Mutating a minibinder against a Bet v I domain protein

A tryptophan near the C-terminus is the most distinctive residue of this site on the Bet v I/Major latex protein domain-containing protein of Adiantum capillus-veneris. It ends a helical surface running from charged residues to small, largely nonpolar ones, beside an N-terminal strand and nearby loops.

Target sequence: MKRVDHDVPTAHPVEEVWRVWIKNFQASLPRIVPEHYSSIDYLDGPPLAPGGIFLVKYNTASFPHFDSITARWDVIDHDKYCFKVAILEGGHLGEHSSVKNLSYSAQLVPGPEPNTCITKWTFEYDESIDHDFYEFIKEEMSIFGAAIESHMWSSRSST

Starting binder, 70 residues: SMDGMKIMVNLAPGDSLKSTLKAFAFQYKNKDPEFHKDLKKLAEKSKGMSDEELKAAMHKILDKEEAKLQ

The predicted pose of the binder on its target:
Amino acid sequence: MKRVDHDVPTAHPVEEVWRVWIKNFQASLPRIVPEHYSSIDYLDGPPLAPGGIFLVKYNTASFPHFDSITARWDVIDHDKYCFKVAILEGGHLGEHSSVKNLSYSAQLVPGPEPNTCITKWTFEYDESIDHDFYEFIKEEMSIFGAAIESHMWSSRSST
Amino acid sequence: SMDGMKIMVNLAPGDSLKSTLKAFAFQYKNKDPEFHKDLKKLAEKSKGMSDEELKAAMHKILDKEEAKLQ
């Protein structure tokens, strides 16, 4: 089993990041990062609970690598602020047909400063992949953090 | 304000700074051409920079954008 770990800091408390991202999962990412996500649609099983299945469609004009993934919540814990998503079809599975197990997981923890959060990402897979894949995964996880901070800009009536 | 992005830069692990910079460039590609261009140019130059140099350069770009938005 191979593993990529990547920590993404944001300037918001854990509970706020979880609420914006996870409790509004299907709406948030396509709205915040339309350059990357075209839509996220619930398909089957319990929504926002273990066993729920969803479809992520990417914006292929801006992200030409693959067009969709089907994924399942294997873990989603609204009290501990962690999740694990198994990739069922598409995405990196389509590119690496011998790969049987791919998952993204995250644990949100308080950051080192007040009102900050560290999202501790892990991507796990059972086949060897080249180093460009590692950089690609880190970039994808960092897009989440940039999107959260960009969302704060878009919601500002700030001075 | 650019405060959240500055905090993100300060707290990012050194081996993630380039990924963070590229993510910022991606987010602003169609939103702010001058900001995007500055971020993209820095990403191209970043190969030869220490972590401290890269953080400082990223903050300069963020400060410039913040001043422009004022």

All structures and outcomes here were computed, not measured. At the start, binder Ser1 hydrogen-bonded through the backbone to that tryptophan, target Trp153. The binder's first helix lay against target Pro9, Ala11 and Glu149, and its second followed the target from Lys138 to Ser150.

1. The first variant changed alanine 12 to isoleucine, in a binder loop that only brushed target Pro9. It seemed to bind less strongly than the starting design in the prediction and was dropped. No reliable binding arrangement emerged, perhaps because the loop had little room for a branched side chain.

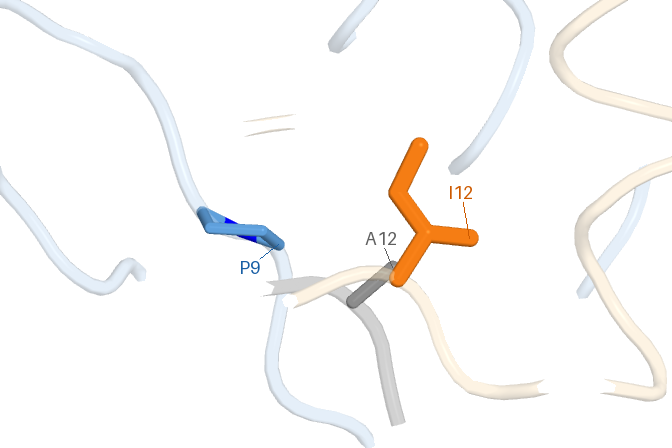
Alanine 12 to isoleucine beside target Pro9, with the old side chain gray, the new one orange and target residues blue. Here and below, any dashes link polar atoms that lie close in one sampled model; the text counts only contacts that most of the models share.

2. Glutamine 27 to methionine altered a second-helix residue resting on target Ala146 and Ala147. The model suggested higher affinity, and this became the best design so far. Met27 kept those contacts and reached target Val33, while binder Lys31 gained a salt bridge to target Glu35. A flexible nonpolar chain probably suited this hydrophobic patch better than an amide.

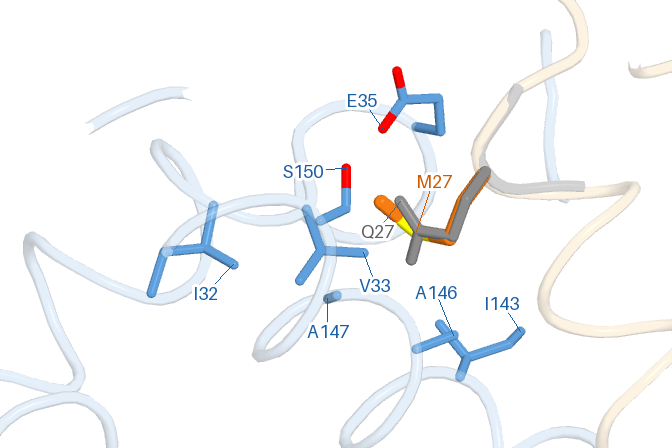
Glutamine 27 to methionine near target Val33, Ala146 and Ala147.

3. Next came alanine 23 to glutamine, phenylalanine 26 to threonine and tyrosine 28 to methionine. On the target, the alanine had touched Ser142 and Ile143, the phenylalanine Glu35, His36, Ser62 and Ile143, and the tyrosine had hydrogen-bonded to Ser150. The combination was likely a large setback and was discarded. The model could not place it confidently; crowding at position 23 or the loss of either ring might have been responsible.

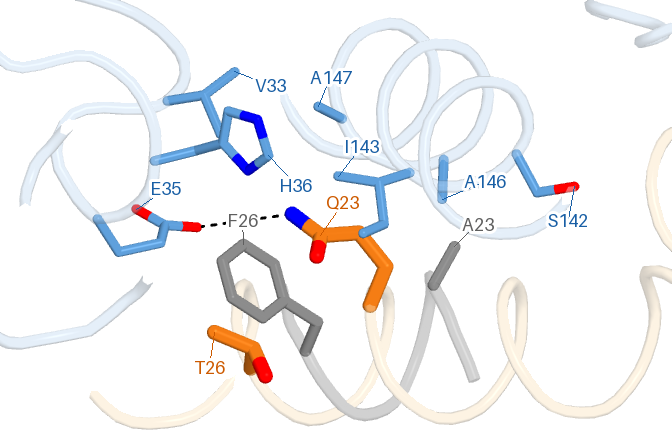
Alanine 23 to glutamine and phenylalanine 26 to threonine near target Glu35, Ser142 and Ile143.

4. This variant combined leucine 11 to methionine, proline 13 to asparagine and serine 19 to tyrosine. The leucine had lain against target Pro9, Pro112, Glu113 and Thr116, the proline had grazed Asp7, and the serine had hydrogen-bonded to His6 and Ser142 while touching Lys138. Predicted binding was stronger, and all three mutations were carried forward. Met11 traded target Glu113 for Ile118, Tyr19 spread across target His6, Glu135, Lys138 and Glu139, and Asn13 made no lasting contact. Binder Asp15 also formed a salt bridge with target Lys138. Fuller packing may have helped, but no mutation could be credited alone.

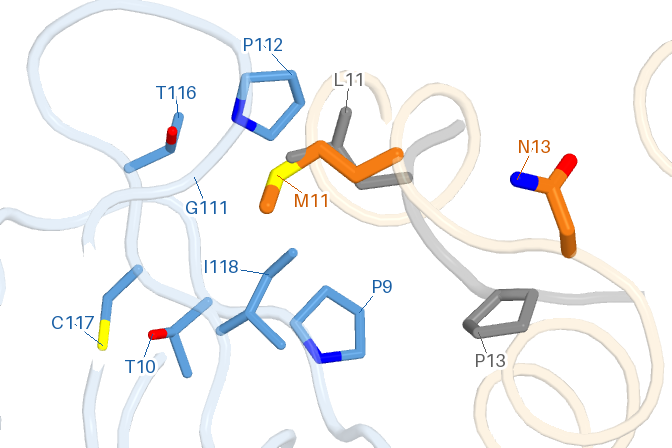
Leucine 11 to methionine and proline 13 to asparagine near target Pro9, Pro112, Thr116 and Ile118.

5. In the first helix, methionine 5 to tyrosine accompanied methionine 8 to arginine. The former had skimmed target Glu149, and the latter had nestled against Pro9, Thr10 and Glu149. The model put affinity far lower, and the pair was dropped. No dependable complex formed, possibly because arginine brought charge into a partly nonpolar groove.

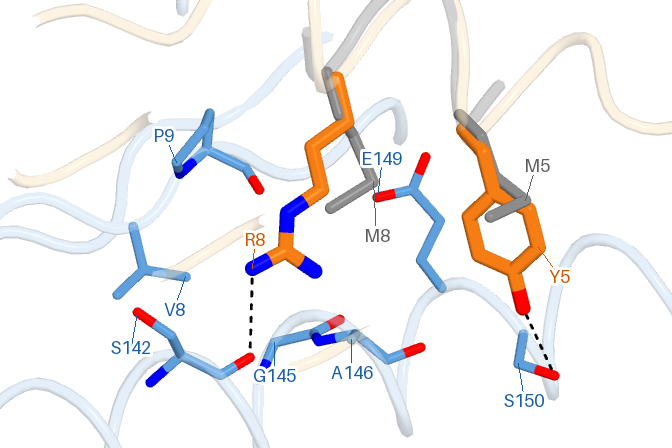
Methionine 5 to tyrosine and methionine 8 to arginine near target Pro9, Ala146 and Glu149.

6. Lysine 41 to glutamate reversed a charge in the third helix, where the lysine had no persistent target contact. The computed result was a wash, and the lysine stayed. Glutamate also made no contact, which presumably explained the indifference.

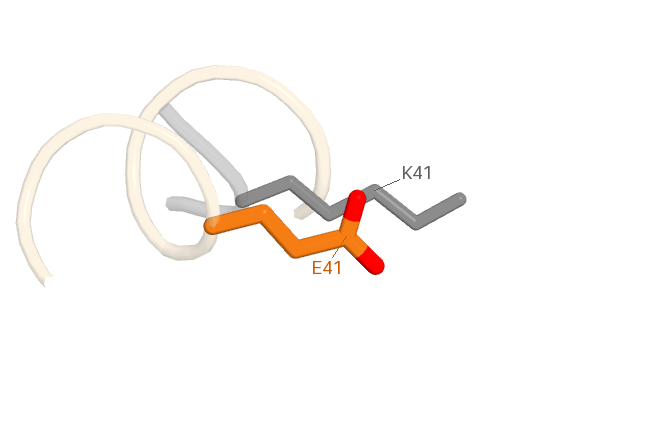
Lysine 41 to glutamate, with no target residue near enough to show.

7. The next mutations were isoleucine 7 to lysine, methionine 8 to phenylalanine and serine 16 to aspartate. The isoleucine had touched target Ala11, the methionine Pro9, Thr10 and Glu149, and the serine had hydrogen-bonded to the backbone of Asp7. The variant appeared to bind far less strongly in the model and was set aside. Its placement was uncertain. New charges, a rigid ring or the lost hydroxyl could each have disturbed the fit along the target strand.

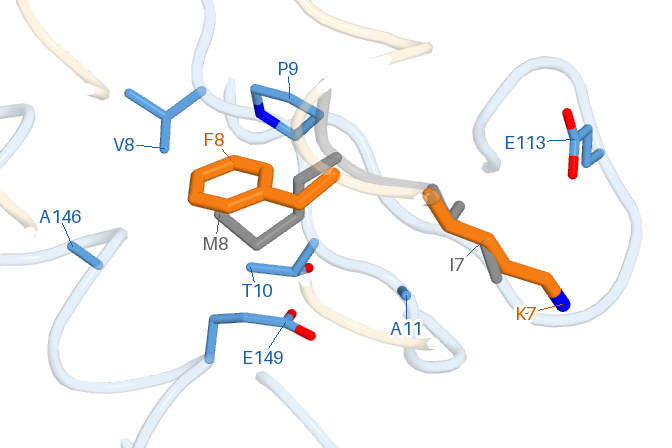
Isoleucine 7 to lysine and methionine 8 to phenylalanine near target Pro9, Thr10 and Ala11.

8. Lysine 31 to arginine changed a loop residue by then only lightly touching target Glu35 and Ser150. The model left affinity about where it was, so lysine was retained. Arg31 formed a salt bridge with target Glu35 and hydrogen bonds to Ser150 and the Ile32 backbone. These bonds may only have repaid the cost of displacing water.

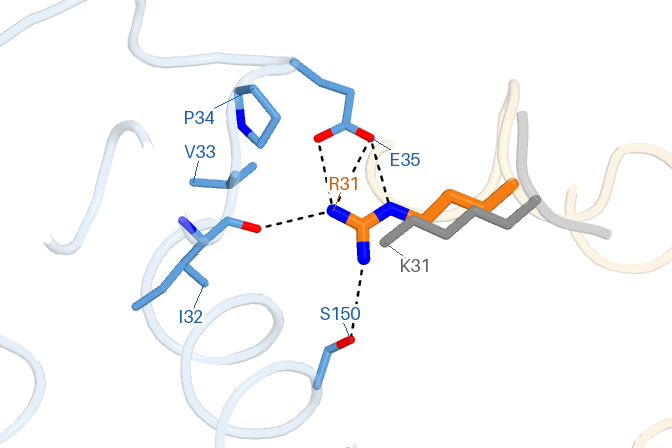
Lysine 31 to arginine near target Ile32, Glu35 and Ser150.

9. Alanine 12 to lysine revisited the loop position grazing target Pro9. It was predicted to be a large setback and was not kept. As with isoleucine, no convincing complex emerged, suggesting that long and branched chains alike fitted poorly.

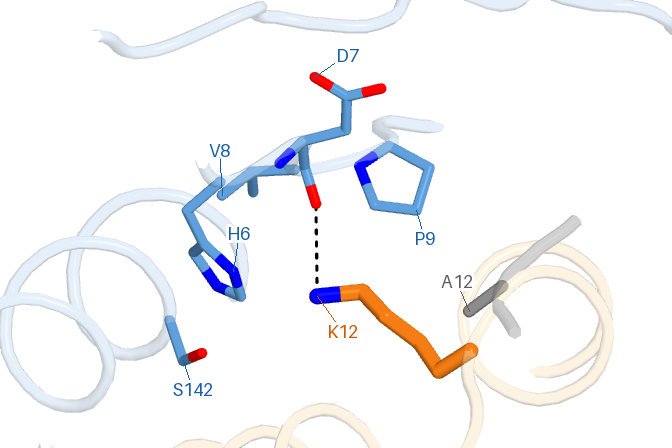
Alanine 12 to lysine near target Asp7, Val8 and Pro9.

10. Glycine 4 to valine was paired with alanine 23 to methionine. The glycine had lain just within reach of target Ala11, Glu149 and Trp153, and the alanine against Ser142 and Ile143. Modelled binding was much weaker, and both mutations were discarded. The binder found no secure position, perhaps because larger side chains held its helices away from the target.

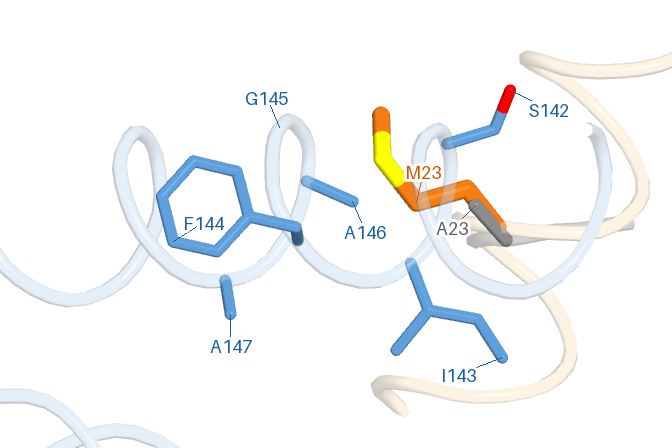
Alanine 23 to methionine, overlaid on the earlier design's pose, near target Ser142, Ile143 and Ala146.

11. Proline 33 to glycine was combined with lysine 41 to glutamate, both at third-helix positions lacking regular target contact. The model suggested far lower affinity, and the pair was dropped. No trustworthy complex was obtained. Since the glutamate alone had been neutral, suspicion fell on the glycine, which may have loosened the start of the helix.

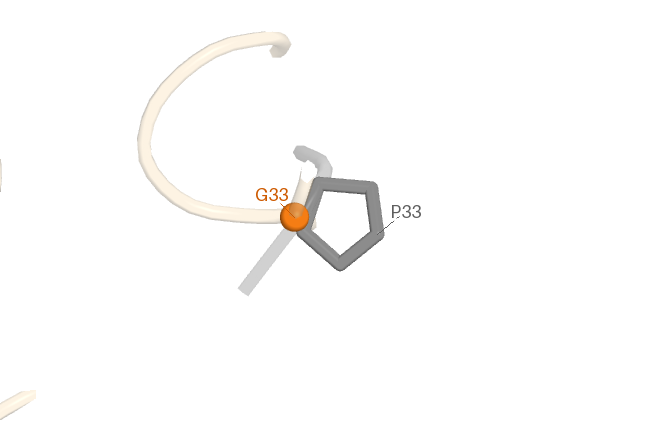
Proline 33 to glycine, with no target residue near enough to show.

12. This variant carried glycine 4 to isoleucine, alanine 12 to serine and aspartate 15 to glutamate. The glycine had skirted target Ala11, Glu149 and Trp153, the alanine had brushed Pro9, and the aspartate had paired with Lys138. It was likely a large setback and was abandoned. Ile4 pressed on target Glu149 and Trp153, while Ser12 and Glu15 preserved the old contacts. However, binder Met8 lost target Pro9 and Thr10, and binder Met11 lost Ile118, so added bulk may have displaced the first helix.

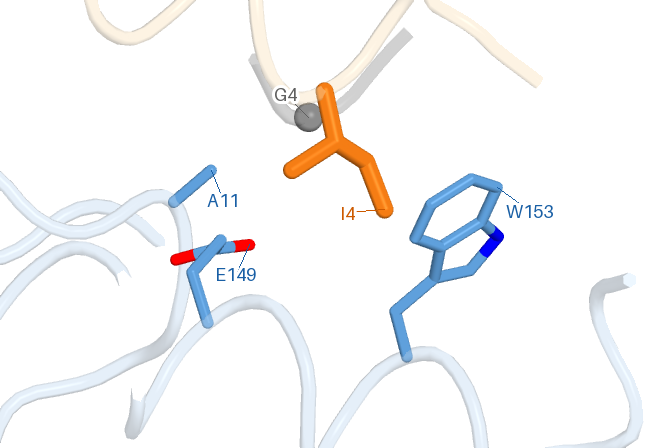
Glycine 4 to isoleucine near target Ala11, Glu149 and Trp153.

13. Aspartate 3 to asparagine, at a position without stable target contact, accompanied phenylalanine 26 to leucine, whose ring had touched target Glu35 and Ile143. Binding seemed weaker in the prediction, and neither was kept. Asn3 stayed clear of the target, and Leu26 touched only Ile143. Binder Tyr28 and Leu69 reached target Trp153, and Met27 regained Val33, so the contacts did not clearly explain the decline.

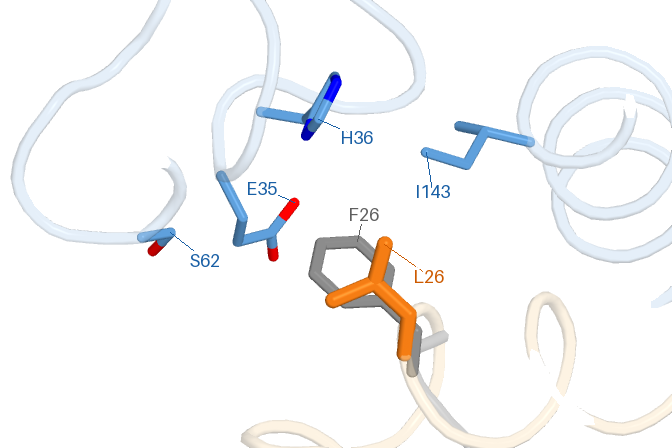
Phenylalanine 26 to leucine near target Glu35, His36 and Ile143.

14. Phenylalanine 26 to tryptophan enlarged that ring against target Glu35 and Ile143. Computed affinity was essentially unchanged, and phenylalanine remained. Trp26 kept both contacts and added target Val33, but the extra surface apparently counted for little.

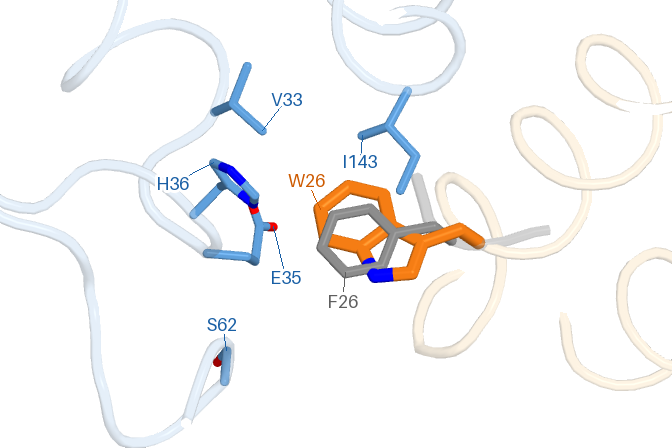
Phenylalanine 26 to tryptophan near target Val33, Glu35 and Ile143.

15. Lysine 22 to arginine was joined by phenylalanine 26 to glutamate. The lysine had formed a salt bridge with target Glu139, and the ring had rested on Glu35 and Ile143. The pair was a predicted improvement and became the best design so far. Arg22 bridged target Glu135 and Glu139, while Glu26 touched only Ile143. The broad guanidinium group plausibly suited the adjacent carboxylates, although this variant could not separate the two mutations.

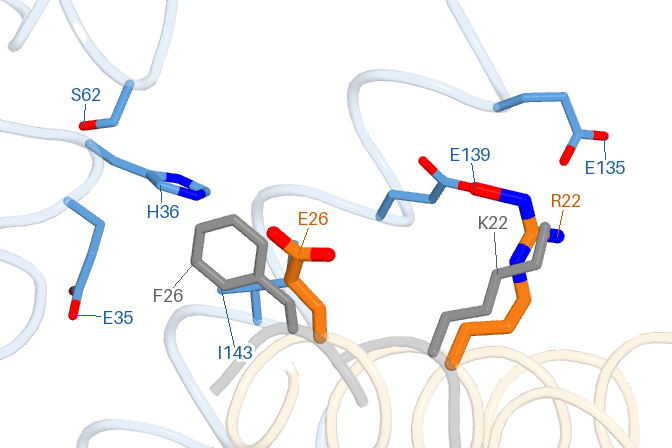
Lysine 22 to arginine and phenylalanine 26 to glutamate near target Glu135, Glu139 and Ile143.

16. Methionine 8 to tyrosine, methionine 11 to arginine and arginine 22 to glutamate came together. The first had contacted target Pro9, Thr10, Ala146 and Glu149, the second Pro9, Pro112, Thr116 and Ile118, and the third Glu135 and Glu139. Predicted binding was far weaker, and the variant was discarded. No credible complex formed. Charge repulsion at position 22 and disrupted methionine packing were both plausible causes.

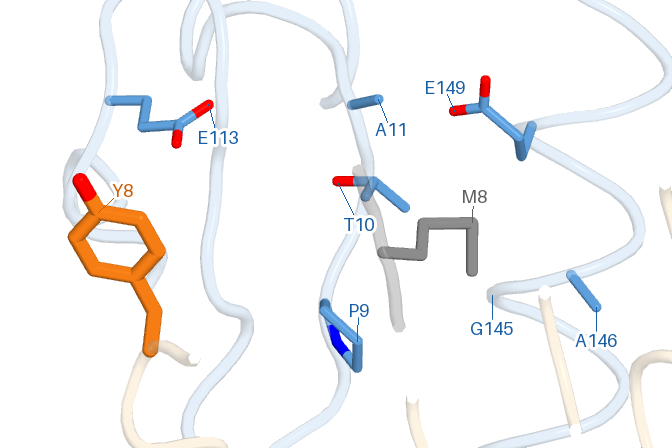
Methionine 8 to tyrosine, overlaid on the earlier design's pose, near target Pro9, Thr10, Ala146 and Glu149.

17. Arginine 22 to lysine changed only the residue bridging target Glu135 and Glu139. The model suggested much lower affinity, so arginine stayed. Lys22 reached only target Glu139. With binder Glu26 present, arginine itself therefore mattered, probably by spanning both carboxylates.

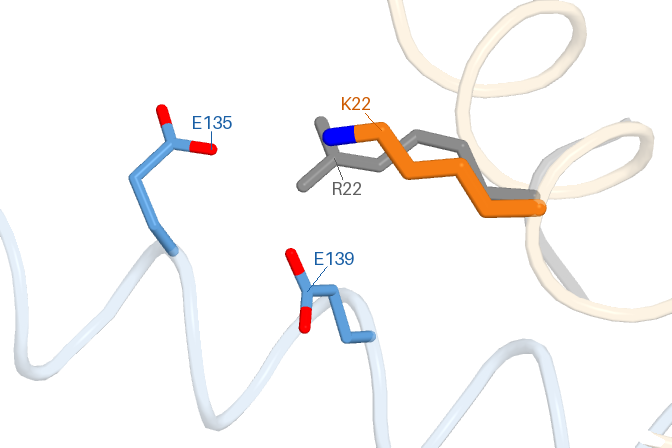
Arginine 22 to lysine near target Glu135 and Glu139.

The best design overall was variant 15, which carried Met11, Asn13, Tyr19, Arg22, Glu26 and Met27. It had a confidently modelled interface and was predicted to bind far better than the start.

Final binder: SMDGMKIMVNMANGDSLKYTLRAFAEMYKNKDPEFHKDLKKLAEKSKGMSDEELKAAMHKILDKEEAKLQ

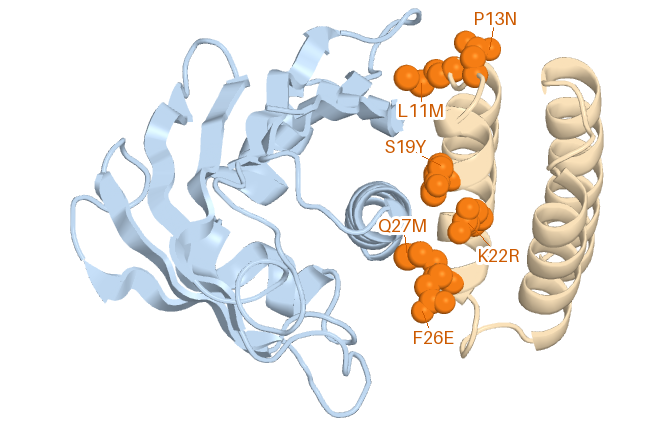
The final complex, with the target pale blue, the binder pale orange and side chains differing from the start as orange spheres.

The predictions favored two binder features most clearly: arginine at position 22, facing target Glu135 and Glu139, and methionine at 27, over target Ala146 and Ala147. The preferred interface also placed flexible nonpolar chains at binder positions 8 and 11 around target Pro9, an aromatic at 19 over His6 and Lys138, an acid at 15 beside Lys138, and a hydroxyl at 16 against the Asp7 backbone. Binder Ile7 and Phe24 covered target Ala11 and Ala146. These roles rested on contacts or combined mutations, so they were less certain. Binder position 26 did not require a ring when Arg22 was present.

The predictions disfavored bulky residues at binder position 12. They also argued, through combined mutations only, against enlarging Gly4 or Ala23, putting charged or aromatic residues in place of Met8, and replacing Pro33 with glycine. Extra contacts alone, whether from binder position 31 or with target Trp153, did not ensure stronger predicted binding.